# Fitting a minibinder to a nuclear transport factor 2 family protein

The surface this binder covers consists of a helix near the target's N-terminus, a strand beside it and the loop leading into that strand. The target is a nuclear transport factor 2 family protein, and the binder is a 90-residue miniprotein. All structures and changes in binding described here are computed predictions, with no measurement to confirm them.

Target sequence: MSDFAGVQDVLRKYFDALYTCDVDLLAEVFHPRAIYATADETPPLYRDMPTYFEVVRGRTPPAASADPRRDIIDEIAFAGDNAAAARVRCTLGARDFVDLLTLVREDGRWRIIAKVFQIIEKG

Starting binder: MRRYYVSVLSENYEEDLEDLKNFIIEKFGVSEEDLEVDVEEIDGHYYLILIFDTDEFTRDEIAEDIFEFLDEAEKEKGYDWSSLAVLLIE

Structure prediction before any mutation:
């Protein structure tokens, strides 16, 4: 059986890390070589992990105002035992996000290697 | 026939599983014998797993209904849940 729960656990940590702005937790779930991209900003955003983590570190956490959470995993697809893609939704403050995440498993550990996402205002 | 994999992390999994199972049976018209139920532990976290077939509901409808059930259960019964997955699988 494909490792749905293993991928789900990484995605749970991802959602928690963004809700609390916990960069140490975020660094646990992202591969160091991961890319971050969205074309829904002007100009489009392309970040490496150190840059992305510093941006998250500078945010006021949604948890500080007890913002409602709406974290849903809509798709997980596997390519063999060690590659996965996920489509997820979350709400962080007044914005909704649809993330297309690619994951790799190395030494039994899933990590996100790409985050490409849509930004939806008035979520 | 479409097969759905539903998974929720729950800290009080034994009681939560029974309630979620009953909700799925009642809301989506699934017979108990056709509902596959499992629990998987990862690093001390328990994932409730429910697998069923239906042609009467879309993935989005199932996800919304389960999310609303879990949200109300948190408010009414103090369920400590997170990480909802609703997956269309083969």
């Amino acid at each position: 059986m494909s490792d749905f729960a293993g991928v789900q656990d990484v995605l749970r940590k991802y959602f928690d890390a963004l809700y609390t702005c916990d960069v140490d937790l975020l660094a646990e779930v992202f591969h160091p070589r991961a890319i971050y991209a969205t074309a829904d900003e002007t100009p489009p955003l392309y970040r490496d992990m150190p840059t992305y983590f510093e941006v998250v570190r500078g945010r006021t956490p949604p948890a500080a105002s007890a913002d409602p959470r709406r974290d849903i995993i809509d798709e997980i697809a596997f390519a063999g035992d060690n590659a996965a893609a996920a489509r997820v939704r979350c709400t962080l403050g007044a914005r909704d996000f649809v993330d297309l995440l690619t994951l790799v498993r190395e030494d039994g550990r899933w990590r996100i290697i790409a985050k490409v996402f849509q930004i939806i205002e008035k979520g | 026939m479409r097969r759905y994999y539903v998974s929720v992390l729950s800290e009080n999994y034994e009681e939560d599983l029974e309630d979620l199972k009953n909700f799925i049976i009642e809301k989506f018209g699934v017979s108990e014998e056709d509902l596959e139920v499992d629990v998987e532990e990862i690093d001390g976290h328990y994932y409730l797993i429910l697998i069923f077939d239906t042609d009467e509901f879309t993935r989005d409808e199932i996800a919304e209904d389960i999310f609303e059930f879990l949200d109300e259960a948190e408010k009414e019964k103090g369920y400590d849940w997170s990480s909802l997955a609703v997956l269309l699988i083969e």

Each mutant makes one edit to the parent sequence, meaning the best design so far. The edited residue always belongs to the binder, and the residues it touches belong to the target.

## The binder's strands and second helix

Q: Ala85, in strand 4, rests against target Ile73. In the computational model, does p.Ala85Gln tighten or loosen the complex?

A: It loosens the modelled complex greatly. No reliable pose emerges, so the new contacts are unknown. A long, polar side chain may fit poorly against Ile73.

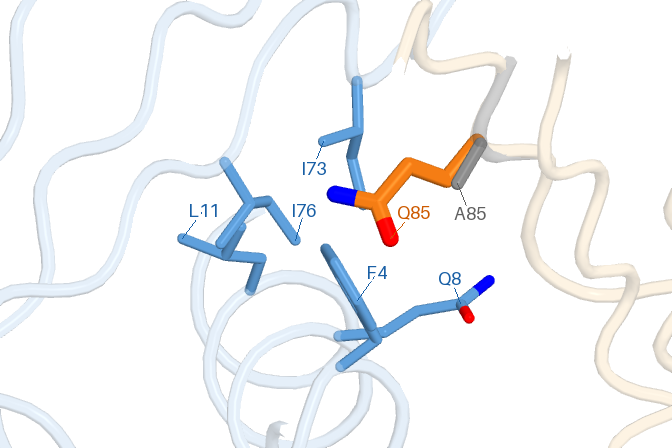
The p.Ala85Gln mutant laid onto the parent's pose, with the old side chain gray, the new one orange and target Phe4, Gln8, Leu11, Ile73 and Ile76 blue. Here and below, any dashes link polar atoms that lie close in one sampled model; the text counts only contacts that most of the models share.

Q: Ile42, in strand 2, lies against target Ala5 and Asp9. Does p.Ile42Tyr leave predicted binding unchanged?

A: Yes, roughly. Tyrosine keeps both neighbours, adds Gly6 and hydrogen-bonds to Asp3. Binder Asp43 gains a salt bridge to target Lys13, while binder Phe67 leaves target Ile72. Extra contacts need not add up to a gain, and the parent stays.

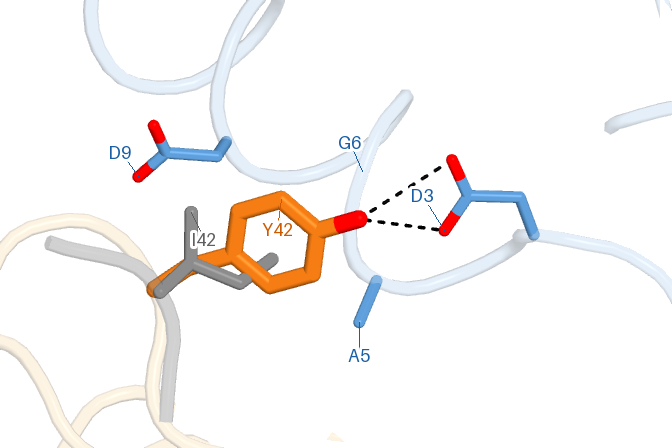
The p.Ile42Tyr edit beside target Asp3, Ala5, Gly6 and Asp9.

Q: Can you tell me whether p.Ala85Gly, at the alanine touching target Ile73, improves or worsens predicted binding?

A: It worsens it, and the pose is uncertain. Glycine removes the methyl group and makes a strand more flexible. Together with the glutamine result, this suggests a site that needs a small side chain.

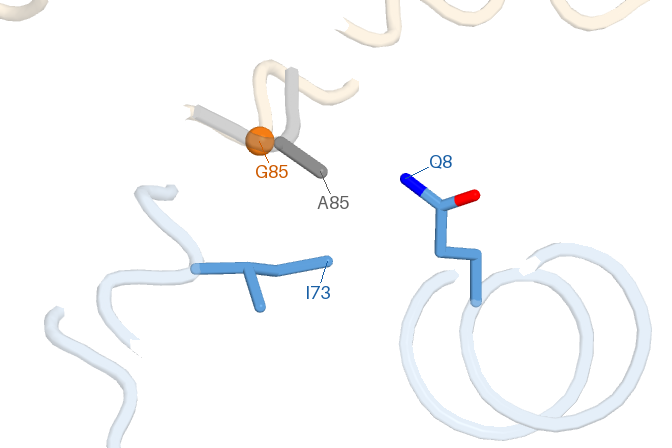
The p.Ala85Gly edit near target Gln8 and Ile73.

Q: Ser7, in strand 1, hydrogen-bonds to target Gln8. Does p.Ser7Leu tighten or loosen the modelled complex?

A: It loosens it, and the binder cannot be placed with confidence. Leucine has no hydroxyl to offer Gln8, and its bulk may also crowd this polar spot.

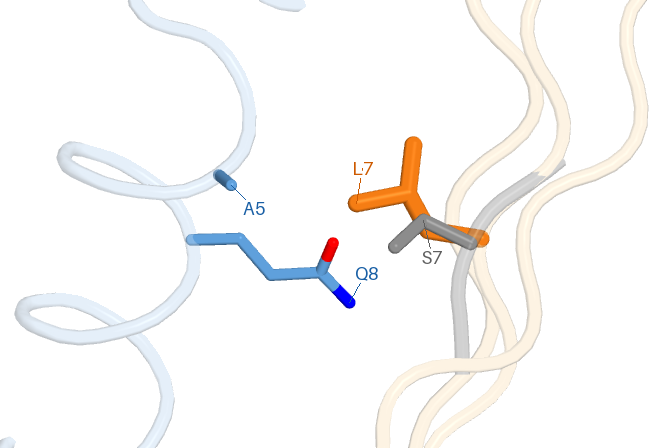
The p.Ser7Leu edit near target Ala5 and Gln8.

Q: Glu64, in helix 2, has no lasting contact with the target. Does p.Glu64Asp leave computed binding unchanged?

A: Yes, essentially. Aspartate makes no lasting contact either, though binder Tyr5 gains a hydrogen bond to target Gln8. Shortening an unengaged side chain while keeping its charge seems to matter little.

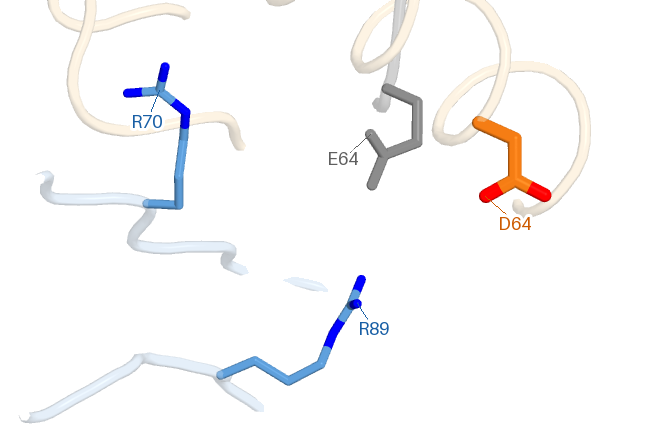
The p.Glu64Asp edit with target Arg70 and Arg89.

Q: Does p.Ala85Met, again at the contact with target Ile73, improve or worsen predicted binding?

A: It worsens it, with no trustworthy pose. Methionine is nonpolar, so polarity alone is unlikely to explain the trouble at this position. Alanine's size probably suits the space best.

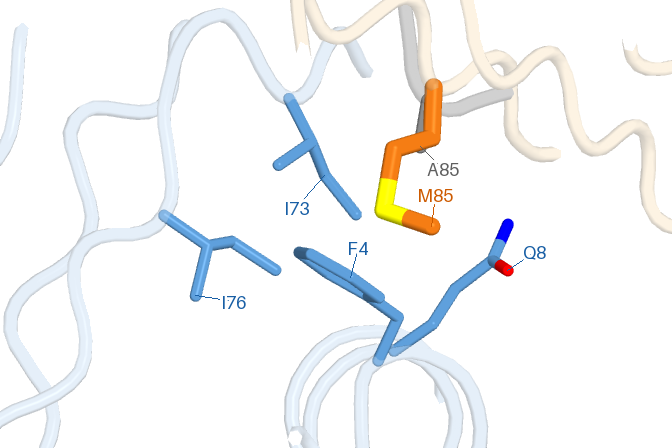
The p.Ala85Met edit among target Phe4, Gln8, Ile73 and Ile76.

Q: Leu87, in strand 4, nestles against target Phe4, Ile73, Glu75 and Ile76. In the model, does p.Leu87Val tighten or loosen the complex?

A: Neither; the modelled complex is about as tight. Valine keeps Glu75 and Ile76 but no longer reaches Phe4 or Ile73, and binder Arg59 loses its salt bridge to target Asp74. Valine's preference for strands may offset these losses. Leu87 stays.

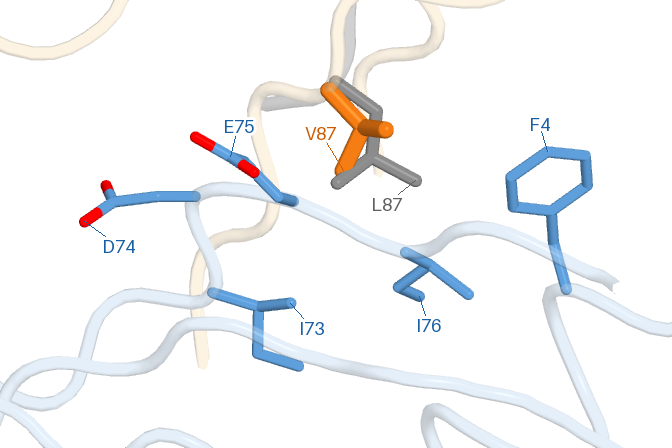
The p.Leu87Val edit with target Phe4, Ile73, Asp74, Glu75 and Ile76.

## Around the target's loop and strand edge

Q: Phe67, in helix 2, leans on target Arg70 and Ile72. Does p.Phe67Arg leave predicted binding unchanged?

A: No, predicted binding goes up sharply, and this mutant becomes the parent sequence. Arginine still lies along Arg70, despite their like charges, and hydrogen-bonds to the backbone of target Asp71. Binder Leu84 now touches target Ile72. A long side chain with a hydrogen-bonding tip probably suits this polar loop better than a ring does.

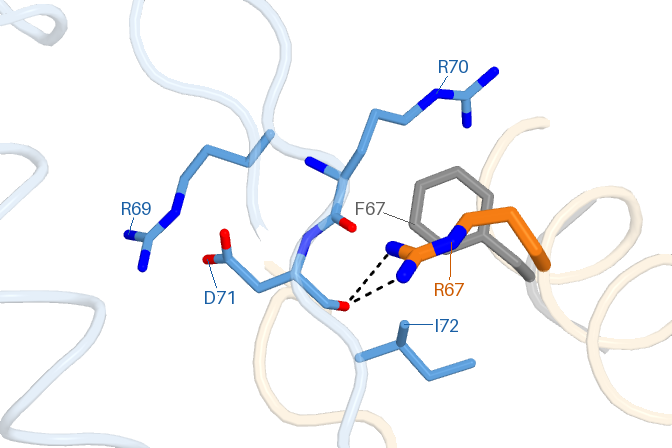
The p.Phe67Arg edit beside target Arg69, Arg70, Asp71 and Ile72.

Q: Ser83, in the loop before strand 4, touches target Arg12 and hydrogen-bonds to Gln8 through both backbone and side chain. Can you tell me whether p.Ser83Asn improves or worsens modelled binding?

A: It worsens it. Asparagine keeps Arg12 but loses the bonds to Gln8, although binder Tyr5 gains one. Binder Arg67 and binder Asp71 also lose their polar links to the target's loop. The larger side chain may push the binder's loop out of position.

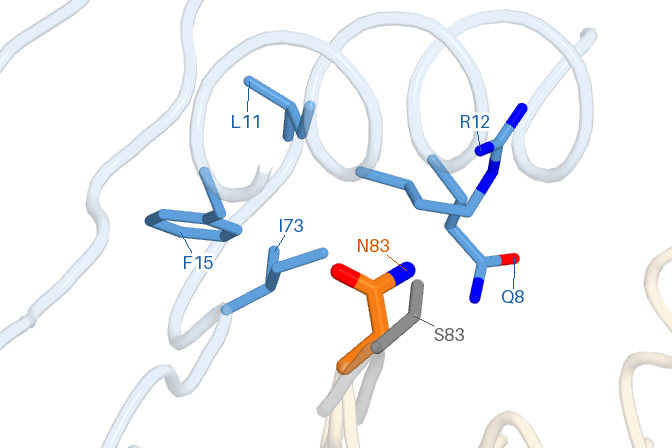
The p.Ser83Asn edit with target Gln8, Leu11, Arg12, Phe15 and Ile73.

Q: Leu84, in the same loop, contacts target Ile72 and pairs its backbone with that of Ile73. Does p.Leu84Met tighten or loosen the computed complex?

A: It loosens it considerably. The backbone pairing survives, but the Ile72 contact goes, along with the hydrogen bonds from binder Arg67 and Ser83. Leucine's branched shape may brace this region in a way flexible methionine cannot.

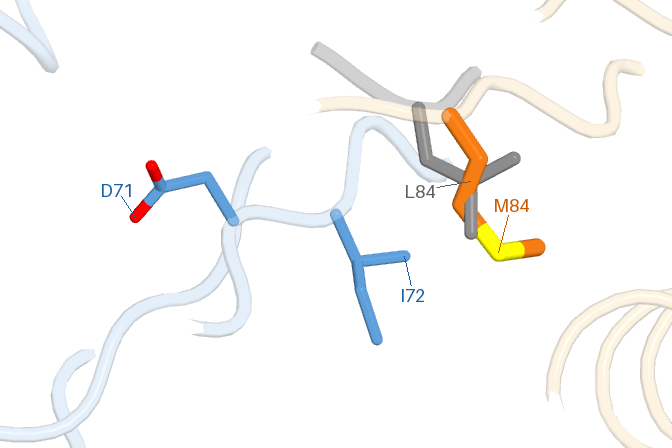
The p.Leu84Met edit near target Asp71 and Ile72.

## Facing the target's N-terminal helix

Q: Glu40, in strand 2, touches target Ala5 and sits near the like charge of Asp3. Does p.Glu40Arg leave predicted binding unchanged?

A: No, predicted binding goes down. Arginine keeps Ala5 but forms no salt bridge with Asp3. Binder Glu74 gains one with target Arg70, while binder Arg67 loses its hydrogen bond and binder Ser83 loses contacts with target Gln8 and Arg12. The local contacts do not explain these distant changes.

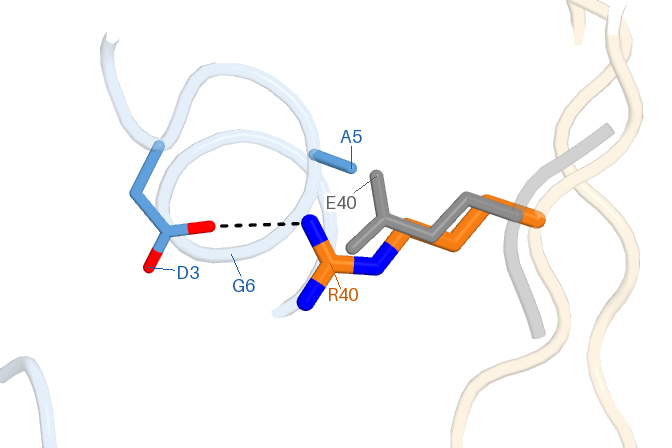
The p.Glu40Arg edit beside target Asp3, Ala5 and Gly6.

Q: Tyr47, in strand 3, lies over target Gln8 and Asp9 and hydrogen-bonds to Asp9 and Arg12. Does p.Tyr47Gln improve or worsen predicted binding?

A: It worsens it. Glutamine only grazes Gln8, and the binder shifts. Binder Ile42 and Asp43 now meet target Arg12, while binder Tyr5 and Glu40 leave target Phe4 and Ala5. Tyrosine's ring and hydroxyl probably fix the binder's position on the helix.

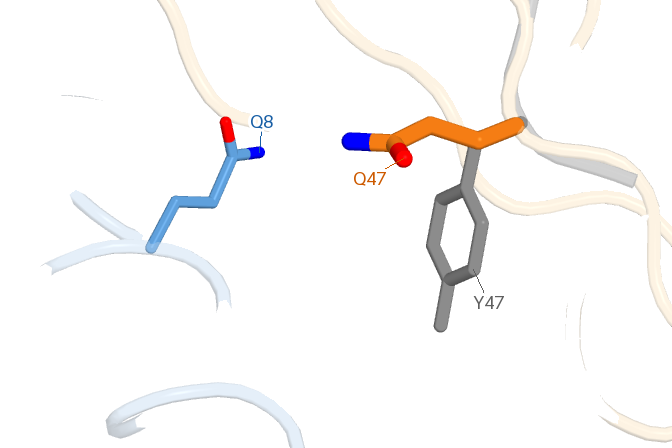
The p.Tyr47Gln edit near target Gln8, with the parent binder laid onto the new pose.

## The binder's second helix at the target's loop

Q: Arg67 lies along target Arg70 and hydrogen-bonds to the backbone of target Asp71. In the model, does p.Arg67Val tighten or loosen the complex?

A: It loosens it. Valine merely brushes Ile72, and binder Ser83 lets go of target Gln8 and Arg12. Like phenylalanine, valine cannot supply the side-chain hydrogen bond, which supports the idea that arginine's reach and polar tip matter.

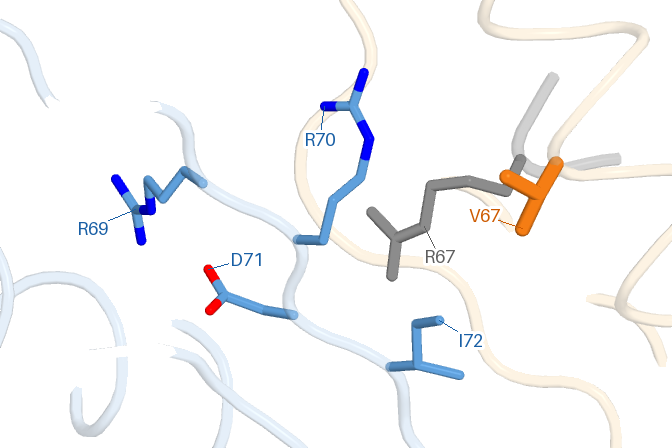
The p.Arg67Val edit beside target Arg69, Arg70, Asp71 and Ile72.

Q: The binder's own Asp71, in helix 2, forms a salt bridge with target Arg70. Does p.Asp71Trp leave computed binding unchanged?

A: No, computed binding goes down steeply. Tryptophan makes only glancing contact with Arg69 and Arg70. The likely cost is the lost charge pair, which the large ring does little to replace.

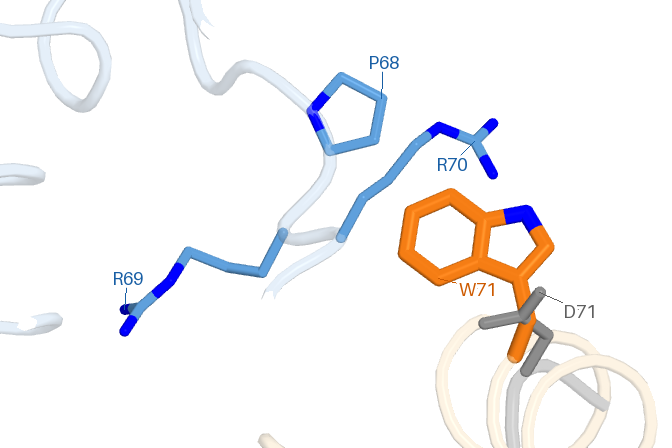
The binder's p.Asp71Trp edit near target Pro68, Arg69 and Arg70.

## The binder's sheet and loops

Q: Ile42 sits against target Ala5 and Asp9. Can you tell me whether p.Ile42Val improves or worsens predicted binding?

A: It improves it, and the edit joins Arg67 in the parent sequence. Valine touches the same residues, so the contacts do not explain the gain. It may settle against the helix more comfortably, though tyrosine's neutral result shows that size is no simple guide here.

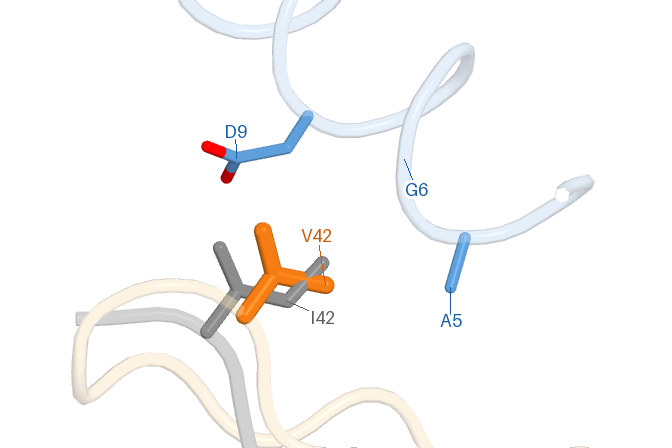
The p.Ile42Val edit beside target Ala5, Gly6 and Asp9.

Q: In this parent, Ser83 touches target Arg12, and its backbone hydrogen-bonds to Gln8. Does p.Ser83Leu tighten or loosen the modelled complex?

A: It loosens it markedly. Leucine contacts Ile72 instead, and binder Leu84 takes up target Arg12. Binder Ser7 loses its backbone bond to target Gln8, and binder Val42 leaves target Ala5. As with asparagine, extra bulk seems to displace the loop.

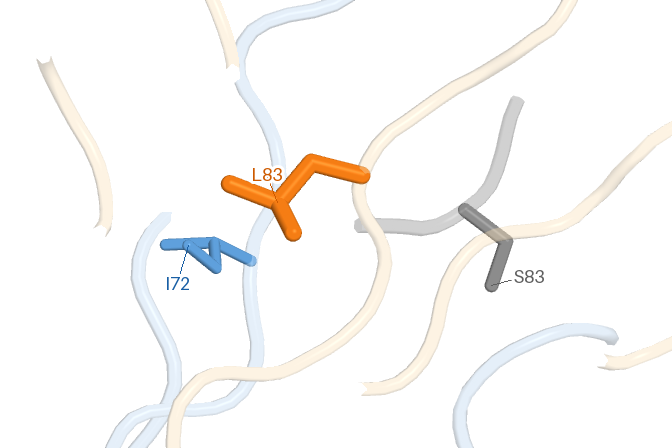
The p.Ser83Leu edit near target Ile72, with the parent binder laid onto the new pose.

Q: Leu9, in strand 1, rests on target Arg12. Does p.Leu9Ile leave predicted binding unchanged?

A: No, predicted binding falls a long way. Isoleucine hardly reaches Arg12, and binder Ser7 and Ser83 lose their backbone bonds to target Gln8. A new salt bridge from binder Asp43 to target Lys13 does not compensate. Branching closer to the backbone probably spoils the fit, even at the same size.

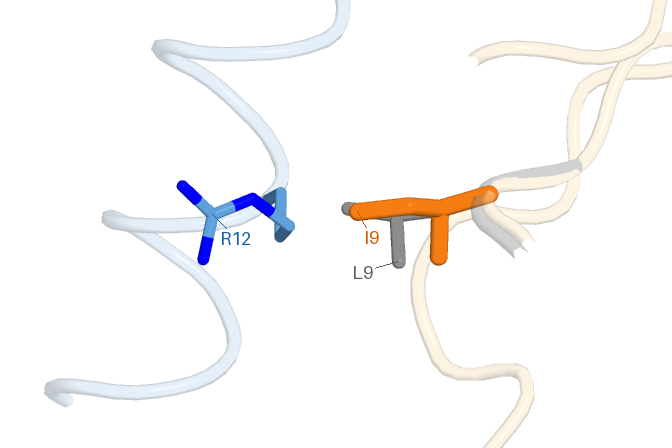
The p.Leu9Ile edit beside target Arg12.

Q: Leu84 touches target Ile72 and pairs with the backbone of Ile73. Does p.Leu84Phe improve or worsen modelled binding?

A: It worsens it. Phenylalanine keeps both interactions, reaches Arg70 and adds a backbone bond to target Asp71. Salt bridges change in both directions: binder Asp43 and Glu74 gain them, while binder Asp60 loses its link to target Arg89. Binder Ser83 loses its backbone bond to target Gln8, as it does with methionine, suggesting that leucine best positions this loop.

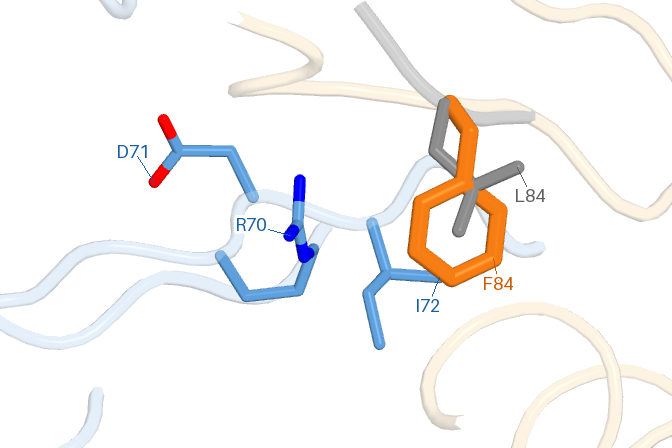
The p.Leu84Phe edit with target Arg70, Asp71 and Ile72.

Q: Glu56, in a binder loop, makes no sustained contact with the target. In the model, does p.Glu56Lys tighten or loosen the complex?

A: Neither; the modelled complex is about as tight. Lysine also stays clear of the target, though binder Val86 loses contact with target Ile72. The position is probably too remote for its charge to matter, and the parent stays.

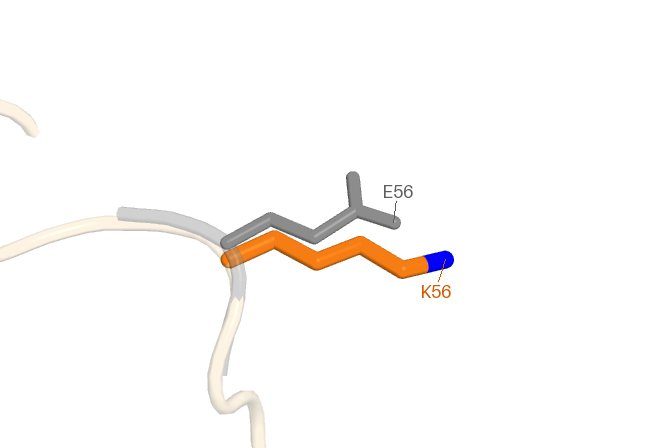
The p.Glu56Lys edit, with no target residue close enough to be drawn.

## What the target wants from a binder

The best design carries p.Phe67Arg and p.Ile42Val. It is predicted to bind far better than the starting binder, and its interface is modelled with confidence.

Final binder: MRRYYVSVLSENYEEDLEDLKNFIIEKFGVSEEDLEVDVEEVDGHYYLILIFDTDEFTRDEIAEDIREFLDEAEKEKGYDWSSLAVLLIE

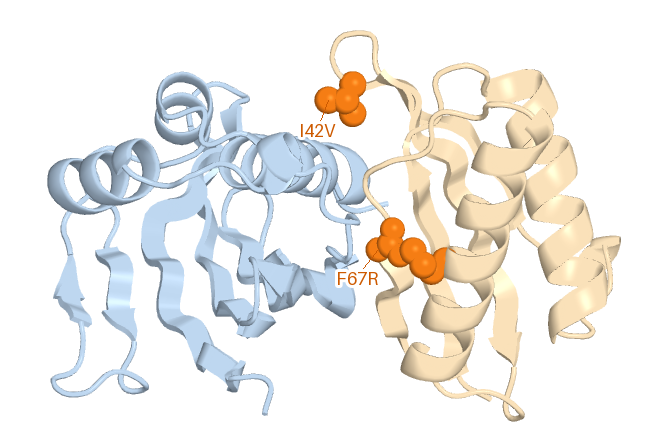
The whole final complex, with the target pale blue, the binder pale orange and the side chains that differ from the start as orange spheres.

Along the target's strand, the predictions favor backbone pairing from binder Leu84 and Val86 to target Ile73, with leucine at position 84 and alanine at 85. Binder Leu87, Tyr5 and Ile89 cover target Phe4, and position 87 tolerates valine.

At the target's loop, they favor polar partners: binder Arg67 reaching the backbone of target Asp71, and binder Asp71 pairing with target Arg70. Nearby, binder Arg59 and Asp60 form salt bridges with target Asp74 and Arg89, though neither was edited.

On the target's helix, they favor small serines at binder positions 7 and 83 next to target Gln8, leucine at 9 against target Arg12, valine at 42 over target Ala5 and Asp9, and tyrosine at 47 for both packing and hydrogen bonds.

The predictions argue against enlarging binder positions 7, 83 or 85, putting glycine at 85, or trading the polar side chains at 67 and 71 for hydrophobic ones. They also caution against assuming that a similar residue is safe at 9 or 84, or that removing a like-charge pair, as at 40, must help.